Reading the interface of a minibinder for 8-oxo-dGTP diphosphatase

The surface covered by this binder joins an exposed beta-strand edge, a neighboring helix bearing a tryptophan, and a loop at the end of the chain. It belongs to 8-oxo-dGTP diphosphatase from Betaproteobacteria. All structures and changes in binding described here are computed, and none has been checked by experiment.

The target sequence is: MTDKKVDVAVGILIKPNGDVLLGQRPAGKPYDGYWEFPGGKVDPGETVLEALKREFVEELGLTVNSAQEWCGVEYVYPHAHVRLHFYISRDWHGEPQSLEGQAFAWQGTVGLEPLLPATIPLLEWLDQIRHDPTALP

The starting binder, 92 residues long, is: MSRLSDPKYRERMFKAFMRFVGLYHFGKGDPPSEAEIKVAAEFIEENAEVLERLYEKLMKNGGFLSAEDFRELIEYAERLLEALRKAREEEQ

Predicted starting complex, target first:
């Protein structure tokens, strides 16, 4: 149980104005009501990018056209040991839809609470650097 | 004995941290100046124990750090970025 790591694809969508998309965890899941970057578990036989694209269609109705790997974070939650594969995308089609009942919000500066703990350092860092064209993919 | 005496190891460490913090890793913008390279090299030597520890964890863990180690890396990245900004201003 505790030795199994779960690979999770996580997408940071950045609008031209610098806003990033956060989603609220749905009721009935661990940390329900917490805000995080959208994503989901990588299924057997998928690449991380394939999982990212699939999850965005399923959860938000968005087609991510391209994304670039940014960084990887491990976090131990009470319910899971996760390996978060963060990707950045500036190129998608559609508008976010709440297809699984969760709320979504575009954020220019972090104002949402509560935030999933693994998300906090990355969002704080993004607030500092996302306007620098050499700092992100 | 410091592995930072090995120029190839030093270069790999520098590139990994700069790529991780986004300052240099996507091939955008001008290459760093000689002054910037010198400041970064001195910063790495001054903070070698912490940065080498973080680098070795990153390499052992397939490119992943814990959230706590990531936060620590960001603190050092912020200090490096400030040192580079000051060096650029002094060149003017």
């Amino acid at each position: 149980m505790t030795d199994k790591k779960v690979d999770v694809a996580v997408g940071i969508l950045i609008k031209p104005n610098g806003d990033v998309l956060l989603g609220q965890r749905p009721a009935g899941k661990p940390y329900d009501g917490y805000w995080e970057f959208p994503g989901g578990k990588v299924d057997p036989g998928e690449t991380v990018l394939e999982a990212l694209k699939r999850e965005f269609v399923e959860e938000l109705g968005l087609t991510v056209n391209s994304a670039q790997e940014w960084c990887g974070v491990e976090y131990v939650y009470p319910h899971a040991h996760v390996r978060l594969h963060f990707y950045i995308s500036r190129d998608w089609h559609g508008e976010p839809q709440s297809l699984e009942g969760q709320a979504f919000a575009w954020q220019g500066t972090v104002g949402l609470e509560p935030l999933l703990p693994a998300t906090i350092p990355l969002l704080e860092w993004l607030d500092q650097i996302r306007h620098d064209p050499t700092a992100l993919p | 004995m410091s592995r930072l005496s090995d120029p190839k190891y030093r270069e790999r460490m520098f590139k990994a941290f700069m790529r991780f913090v986004g300052l240099y890793h996507f091939g955008k913008g001008d290459p760093p100046s000689e002054a910037e390279i010198k400041v970064a090299a001195e910063f790495i030597e001054e903070n070698a124990e912490v940065l080498e520890r973080l680098y070795e964890k990153l390499m052992k863990n397939g490119g992943f750090l814990s959230a706590e180690d990531f936060r620590e890396l960001i603190e050092y990245a912020e200090r490096l970025l400030e040192a580079l900004r000051k060096a650029r201003e002094e060149e003017q």

At the start, binder L65 and A67 form backbone hydrogen bonds along the target strand at G72 and E74, and binder F64 lies across the adjoining sheet. Binder V21, I74, A77, E78 and L81 surround target W125, while a binder loop meets the target's tail. Each round applies several swaps to the working design, the best one so far, so no swap can be judged in isolation.

Round 1 makes L23F/K28R/N61D. Binder L23 and N61 only graze target T134 and R83, respectively, while K28 hydrogen-bonds to the target backbone at P133 and L136. Predicted affinity falls, and the starting design stays. The variant has no reliable placement on the target, so its contacts cannot explain the loss.

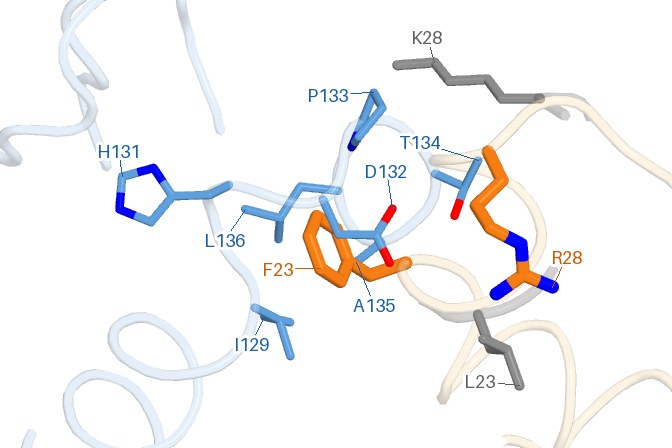
K28R and L23F are overlaid on the earlier pose near target P133, T134 and L136, with old side chains gray, new ones orange and target residues blue. Dashes in these pictures mark polar contacts in a single prediction; some don't hold up in repeat predictions, and the text doesn't count them.

Round 2 tries R10A/F26Y/R71E. Binder R10 has no steady contact, F26 rests against target L136 and P137, and R71 meets target P121. The variant is expected to be a much weaker binder and is set aside. Its pose is uncertain, though an acid at binder position 71 could be repelled by nearby target E124.

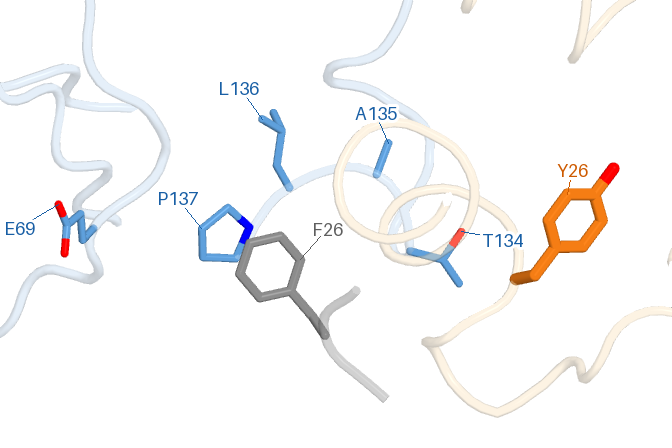
F26Y is overlaid on the earlier pose beside target L136 and P137.

Round 3 introduces V21L/H25E/K28S. Binder V21 touches target W125, H25 has no steady partner, and K28 holds the target's tail. Computed binding goes up sharply, and this becomes the working design. The pose shifts: binder L21 lies against target W125 and hydrogen-bonds to it through its backbone, while E25 and S28 make no lasting contact. Binder F20 now reaches target C71 and G72, and Y24 reaches target P137, as binder F70 and F26 let go of target C71 and P137, respectively. The longer leucine and the release of the lysine's hold may together allow better seating.

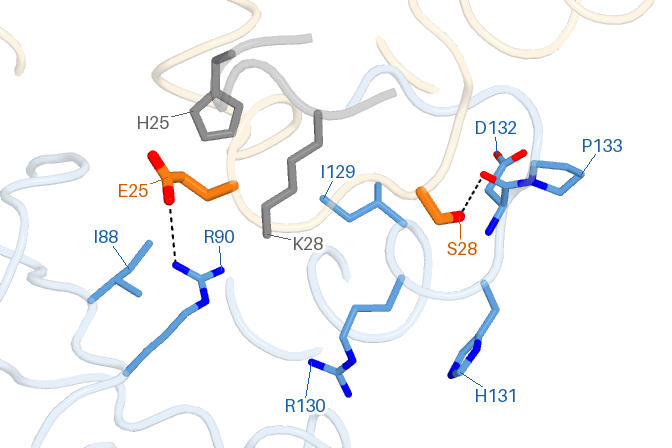
K28S and H25E appear with target I88, R90 and I129 through P133, with the old binder laid onto the new pose.

Round 4 makes F20L/G22V/F64H. Binder F20 covers target C71 and G72, G22 brushes target W70 and I129, and F64 spans target G72, V73, E74, R83 and H85. Predicted affinity falls steeply, and the swaps are dropped. No dependable pose emerges. Histidine is smaller and more polar than phenylalanine and may cover the sheet poorly.

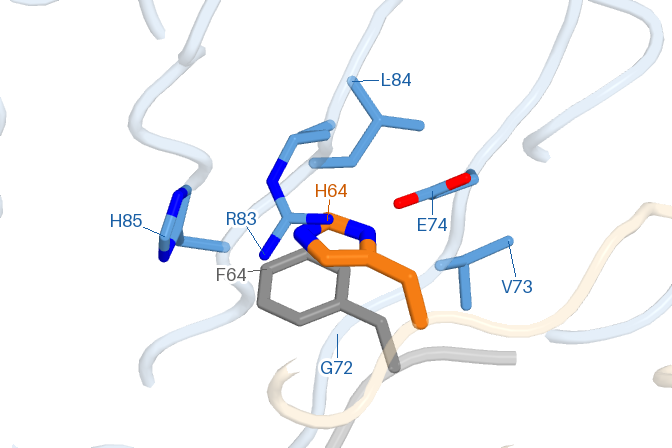
F64H is overlaid on the earlier pose among target G72, V73, E74, R83 and H85.

In round 5, F20M/D30I/F64E changes the same two phenylalanines on the target strand, plus binder D30, which has no steady contact. The set is computed to be strongly unfavorable and is discarded. The placement is unresolved, but a glutamate at binder position 64 would trade a flat ring for a negative charge near target E74.

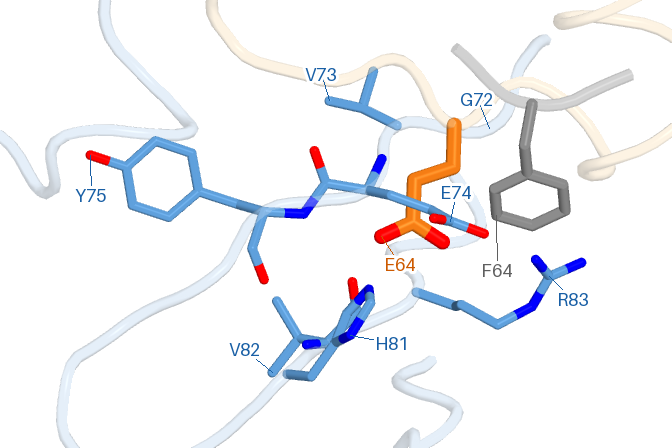
F64E is overlaid on the earlier pose near target V73, E74 and R83.

Round 6 tests F20A/P31E/I74L. Binder F20 sits on target C71 and G72, P31 has no regular partner, and I74 lies against target P121 and W125. The variant is predicted to bind far more weakly and is not kept. Binder L74 retains both partners, but A20 only skims target W70 and C71, and binder Y24 loses target P137. Removal of the ring at position 20 is the likeliest cause.

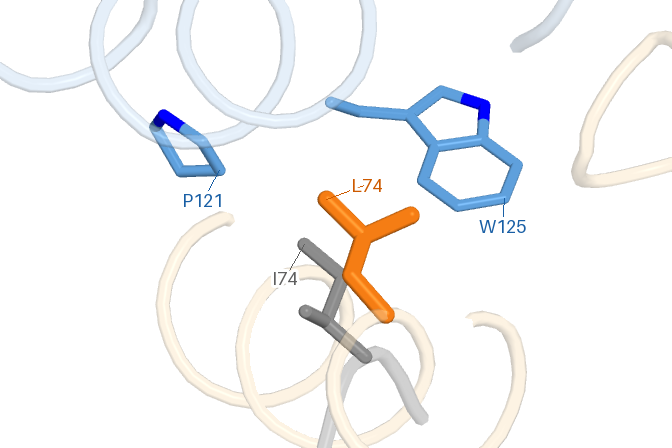
I74L is shown with target P121 and W125.

Round 7 brings E25V/G29L/I74M. Of these binder residues only I74 steadily touches the target, at P121 and W125. Computed binding drops a long way, leaving the working design unchanged. There is no trustworthy pose to inspect. Flexible methionine may fit less well than branched isoleucine, or the loop may suffer from losing a glycine.

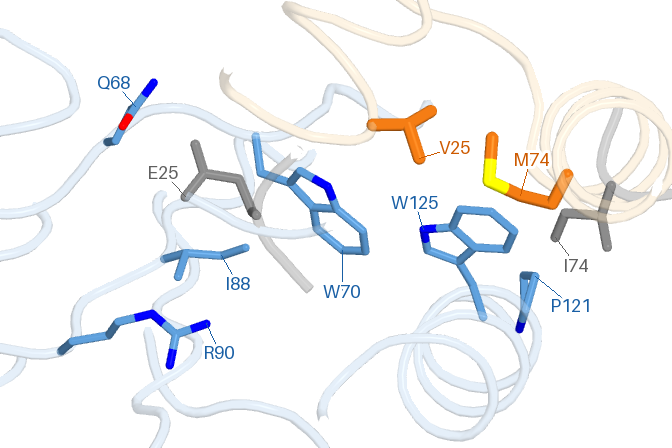
I74M and E25V are shown with target W70, I88, R90, P121 and W125.

Round 8 makes F20Y/S28G/A87V. Binder F20 contacts target C71 and G72, while S28 and A87 have no steady partners. The variant is predicted to bind more tightly and becomes the working design. Binder Y20 stays against target C71, hydrogen-bonds to the backbone of target G72, and uses its own backbone to bond to target W70. Binder G28 just grazes target T134, and V87 makes no lasting contact. Tyrosine plausibly helps by keeping the ring while offering a hydroxyl to the strand's polar backbone.

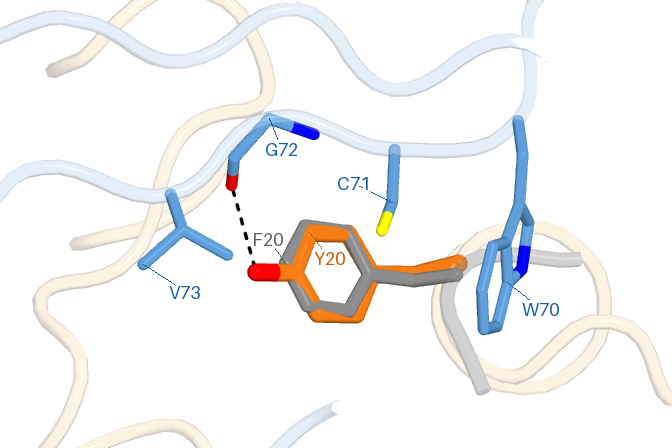
F20Y is shown with target W70, C71, G72 and V73.

Round 9 tries L65Y/R71W/L81I. Binder L65 pairs with the target backbone at G72 and E74, R71 touches target P121 and forms a salt bridge with E124, and L81 brushes target W125. Predicted affinity falls sharply, so the set is dropped. The pose is uncertain. Tryptophan cannot keep the salt bridge, and the new rings may crowd their surroundings.

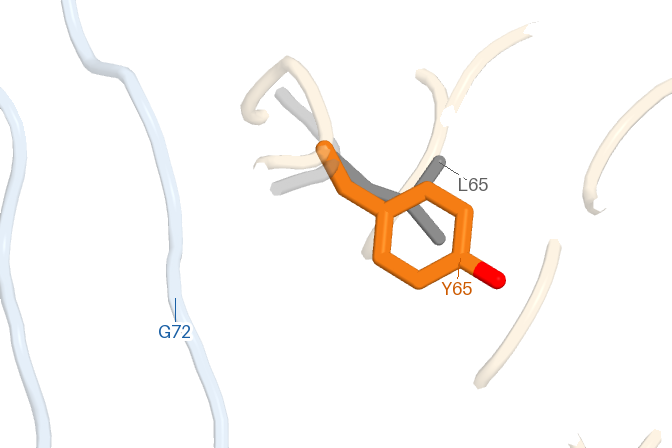
L65Y is shown beside target G72.

Round 10 applies F14M/L21V/F26Q. Binder L21 engages target W125, while F14 and F26 have no steady contacts at this stage. The result is expected to be a weaker binder and is not carried forward. Binder V21 keeps both the contact and the hydrogen bond with target W125, and Q26 grazes target T134. Binder F70 and E78 even gain contacts with target P121 and W125, respectively. These changes do not explain the loss, though valine may fill the space less fully.

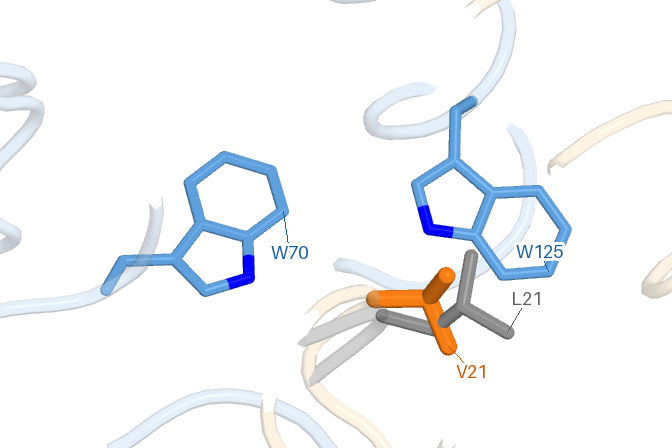
L21V is shown with target W70 and W125.

Round 11 makes L21W/F64Y/S66A. Binder L21 rests on target W125, F64 covers the sheet, and S66 lightly touches target V73 and E74. Computed binding goes down heavily, and the variant is discarded. It finds no reliable pose. Tryptophan may be too bulky at position 21, and position 64 may lack room for even an added hydroxyl.

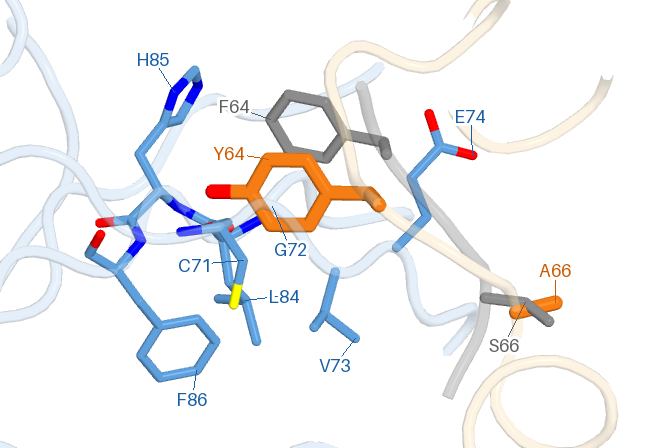
F64Y and S66A are overlaid on the earlier pose near target G72, V73, E74 and H85.

Round 12 tests L21M/G28T/F64D. Binder L21 meets target W125, G28 skims target T134, and F64 reaches from the strand edge to target R83 and H85. This combination is computed to be highly unfavorable and is left behind. Its placement is doubtful, but short, charged aspartate seems a poor substitute for a broad nonpolar ring.

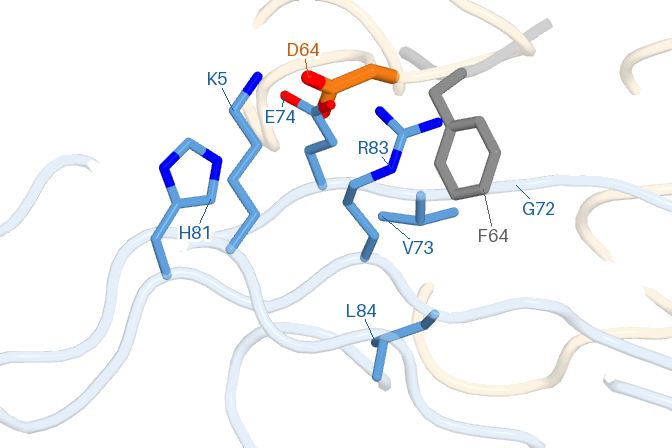
F64D is overlaid on the earlier pose near target G72, V73, E74 and R83.

Round 13 introduces Y20A/L65I/E78R. Binder Y20 engages target W70 through G72, L65 pairs with the target strand, and E78 hydrogen-bonds to target Q128. Predicted affinity drops greatly, and the working design stands. Binder I65 and R78 preserve their predecessors' contacts, whereas A20 scarcely reaches target C71. Binder G22 loses a backbone bond to target L136. New contacts from binder N61 to target E74 and binder F70 to target P121 do not compensate. As in round 6, the missing ring is the leading suspect.

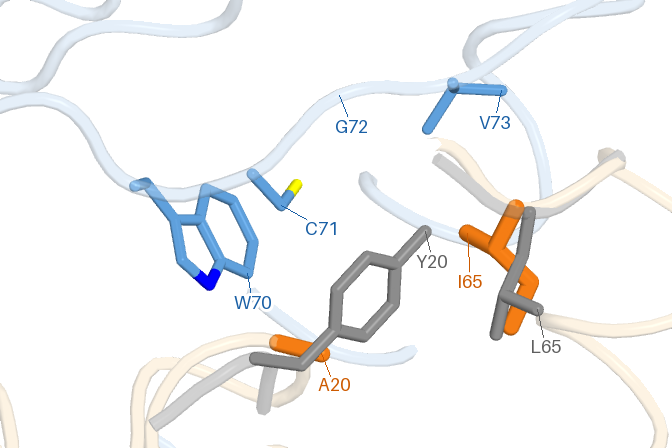
L65I and Y20A are shown with target W70, C71, G72 and V73.

Round 14 makes G22M/F64D/S66K. Binder G22 bonds backbone to backbone with target L136, F64 lies on the sheet, and S66 brushes target V73 and E74. The variant is predicted to bind much more weakly and is set aside. No clear pose is found. Aspartate again removes the ring, and methionine may hinder a loop shape that glycine allows.

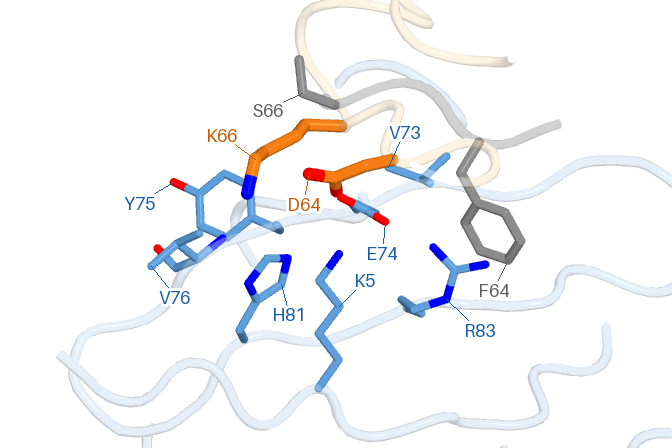
F64D and S66K are overlaid on the earlier pose near target V73, E74, Y75 and R83.

Round 15 tries L21V/G22M/I74Y. Binder L21 and I74 flank target W125, with I74 also touching target P121, and G22 bonds to target L136. Computed binding falls steeply, and none of the swaps is kept. With the pose unsettled, crowding by tyrosine and the loss of glycine are both possible causes.

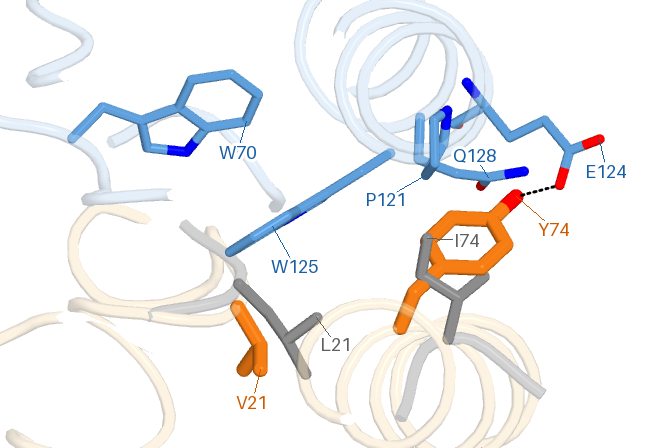
I74Y and L21V are shown with target W70, P121, E124, W125 and Q128.

Round 16 applies L23G/Y24W/E78F. Binder L23 leans on target W125, Y24 on target L136, and E78 bonds to target Q128. A far weaker binder is expected, so the working design stays. Binder F78 touches target W125 and Q128 without the hydrogen bond, G23 only grazes target A135, W24 has no steady partner, and G22 loses its bond to target L136. The added ring contact apparently cannot offset a loosened loop and the lost polar bonds.

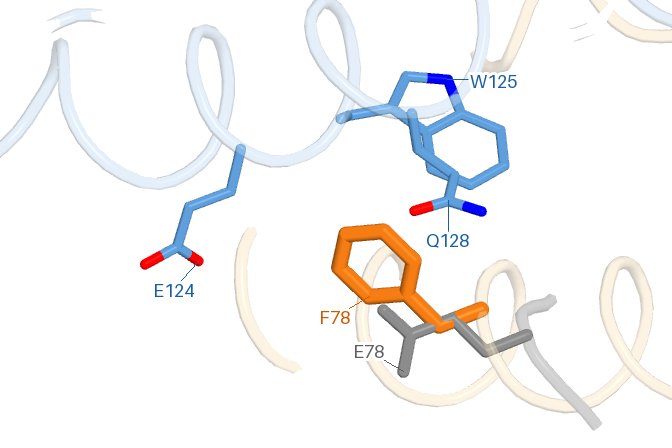
E78F is shown with target E124, W125 and Q128.

Round 17 makes L21A/E68W/F70L. Binder L21 sits against target W125, E68 has no steady contact, and F70 fits among target V73, L122 and W125. Predicted affinity falls, and the set is dropped. Binder A21 keeps only its backbone bond, L70 reaches only target L122, and W68 finds no partner. Binder R19 gains a salt bridge to target E69 and hydrogen bonds with target W70, but bonds from binder Y20 to target G72 and binder A67 to target E74 disappear. The smaller side chains probably leave the space around target W125 underfilled.

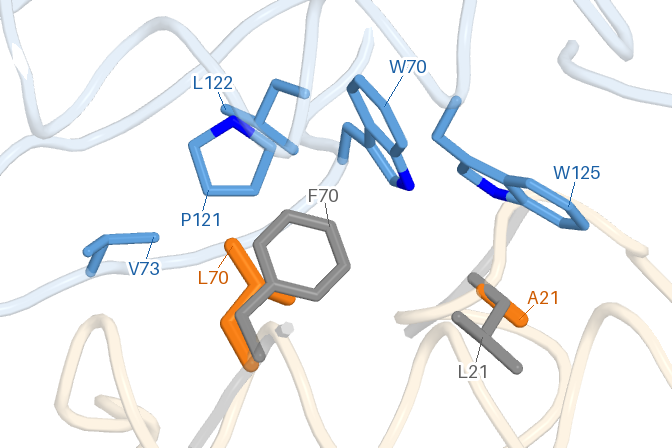
F70L and L21A are shown with target V73, L122 and W125.

Round 18 tests Y20R/G27Y/R71H. Binder Y20 engages target W70 through G72, G27 skims target T134, and R71 meets target P121 and E124. The swaps are computed to be unfavorable and are not adopted. Binder R20 retains only the backbone bond to target W70, Y27 has no steady contact, and H71 touches target P121 without the salt bridge. Binder F70 also loses target V73. Both the missing tyrosine and the broken charge pair may contribute.

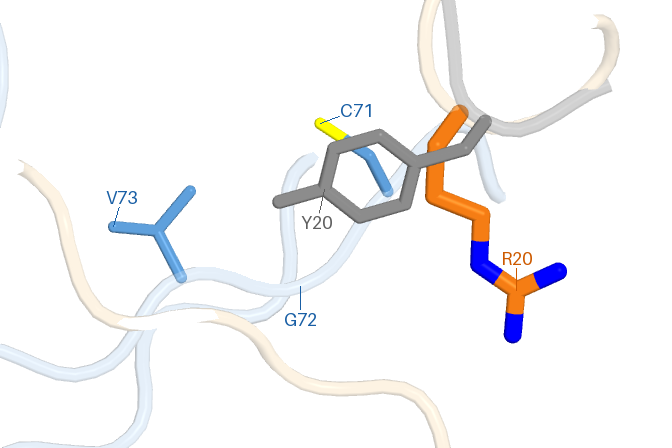
Y20R is shown with target C71, G72 and V73.

The best design overall is the one from round 8, which differs from the start by F20Y/V21L/H25E/K28G/A87V. It is predicted to bind far more tightly than the starting binder, and its interface is modeled with confidence.

Its sequence is: MSRLSDPKYRERMFKAFMRYLGLYEFGGGDPPSEAEIKVAAEFIEENAEVLERLYEKLMKNGGFLSAEDFRELIEYAERLLEALRKVREEEQ

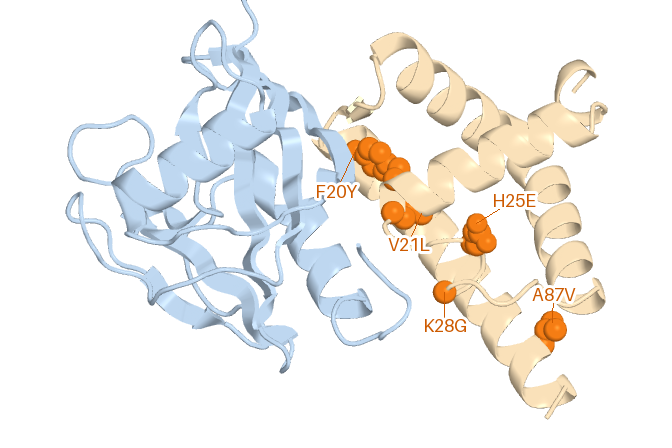
The whole final complex shows the target in pale blue and the binder in pale orange, with side chains that differ from the start as orange spheres.

Along the target's strand, the predictions favor backbone pairing through binder positions 65 and 67, supported by aromatic rings. Binder position 20 does best with tyrosine, which covers target C71 and bonds to G72, and every variant lacking an aromatic ring there fares worse. Position 64 favors phenylalanine: sets containing histidine, tyrosine or an acid there all lose a dependable pose.

Around target W125, they favor well-fitted nonpolar side chains on the binder: leucine at 21 and 23, phenylalanine at 70 and isoleucine at 74, beside alanine at 77. At the rim, binder R71 and E78 supply polar partners for target E124 and Q128, while binder G22 and Y24 hold target L136. Since swaps always come in groups, these preferences are inferences, but the predictions argue against shrinking or enlarging the residues around the tryptophan, replacing the glycine at 22, or giving up the rim's polar bonds for extra bulk.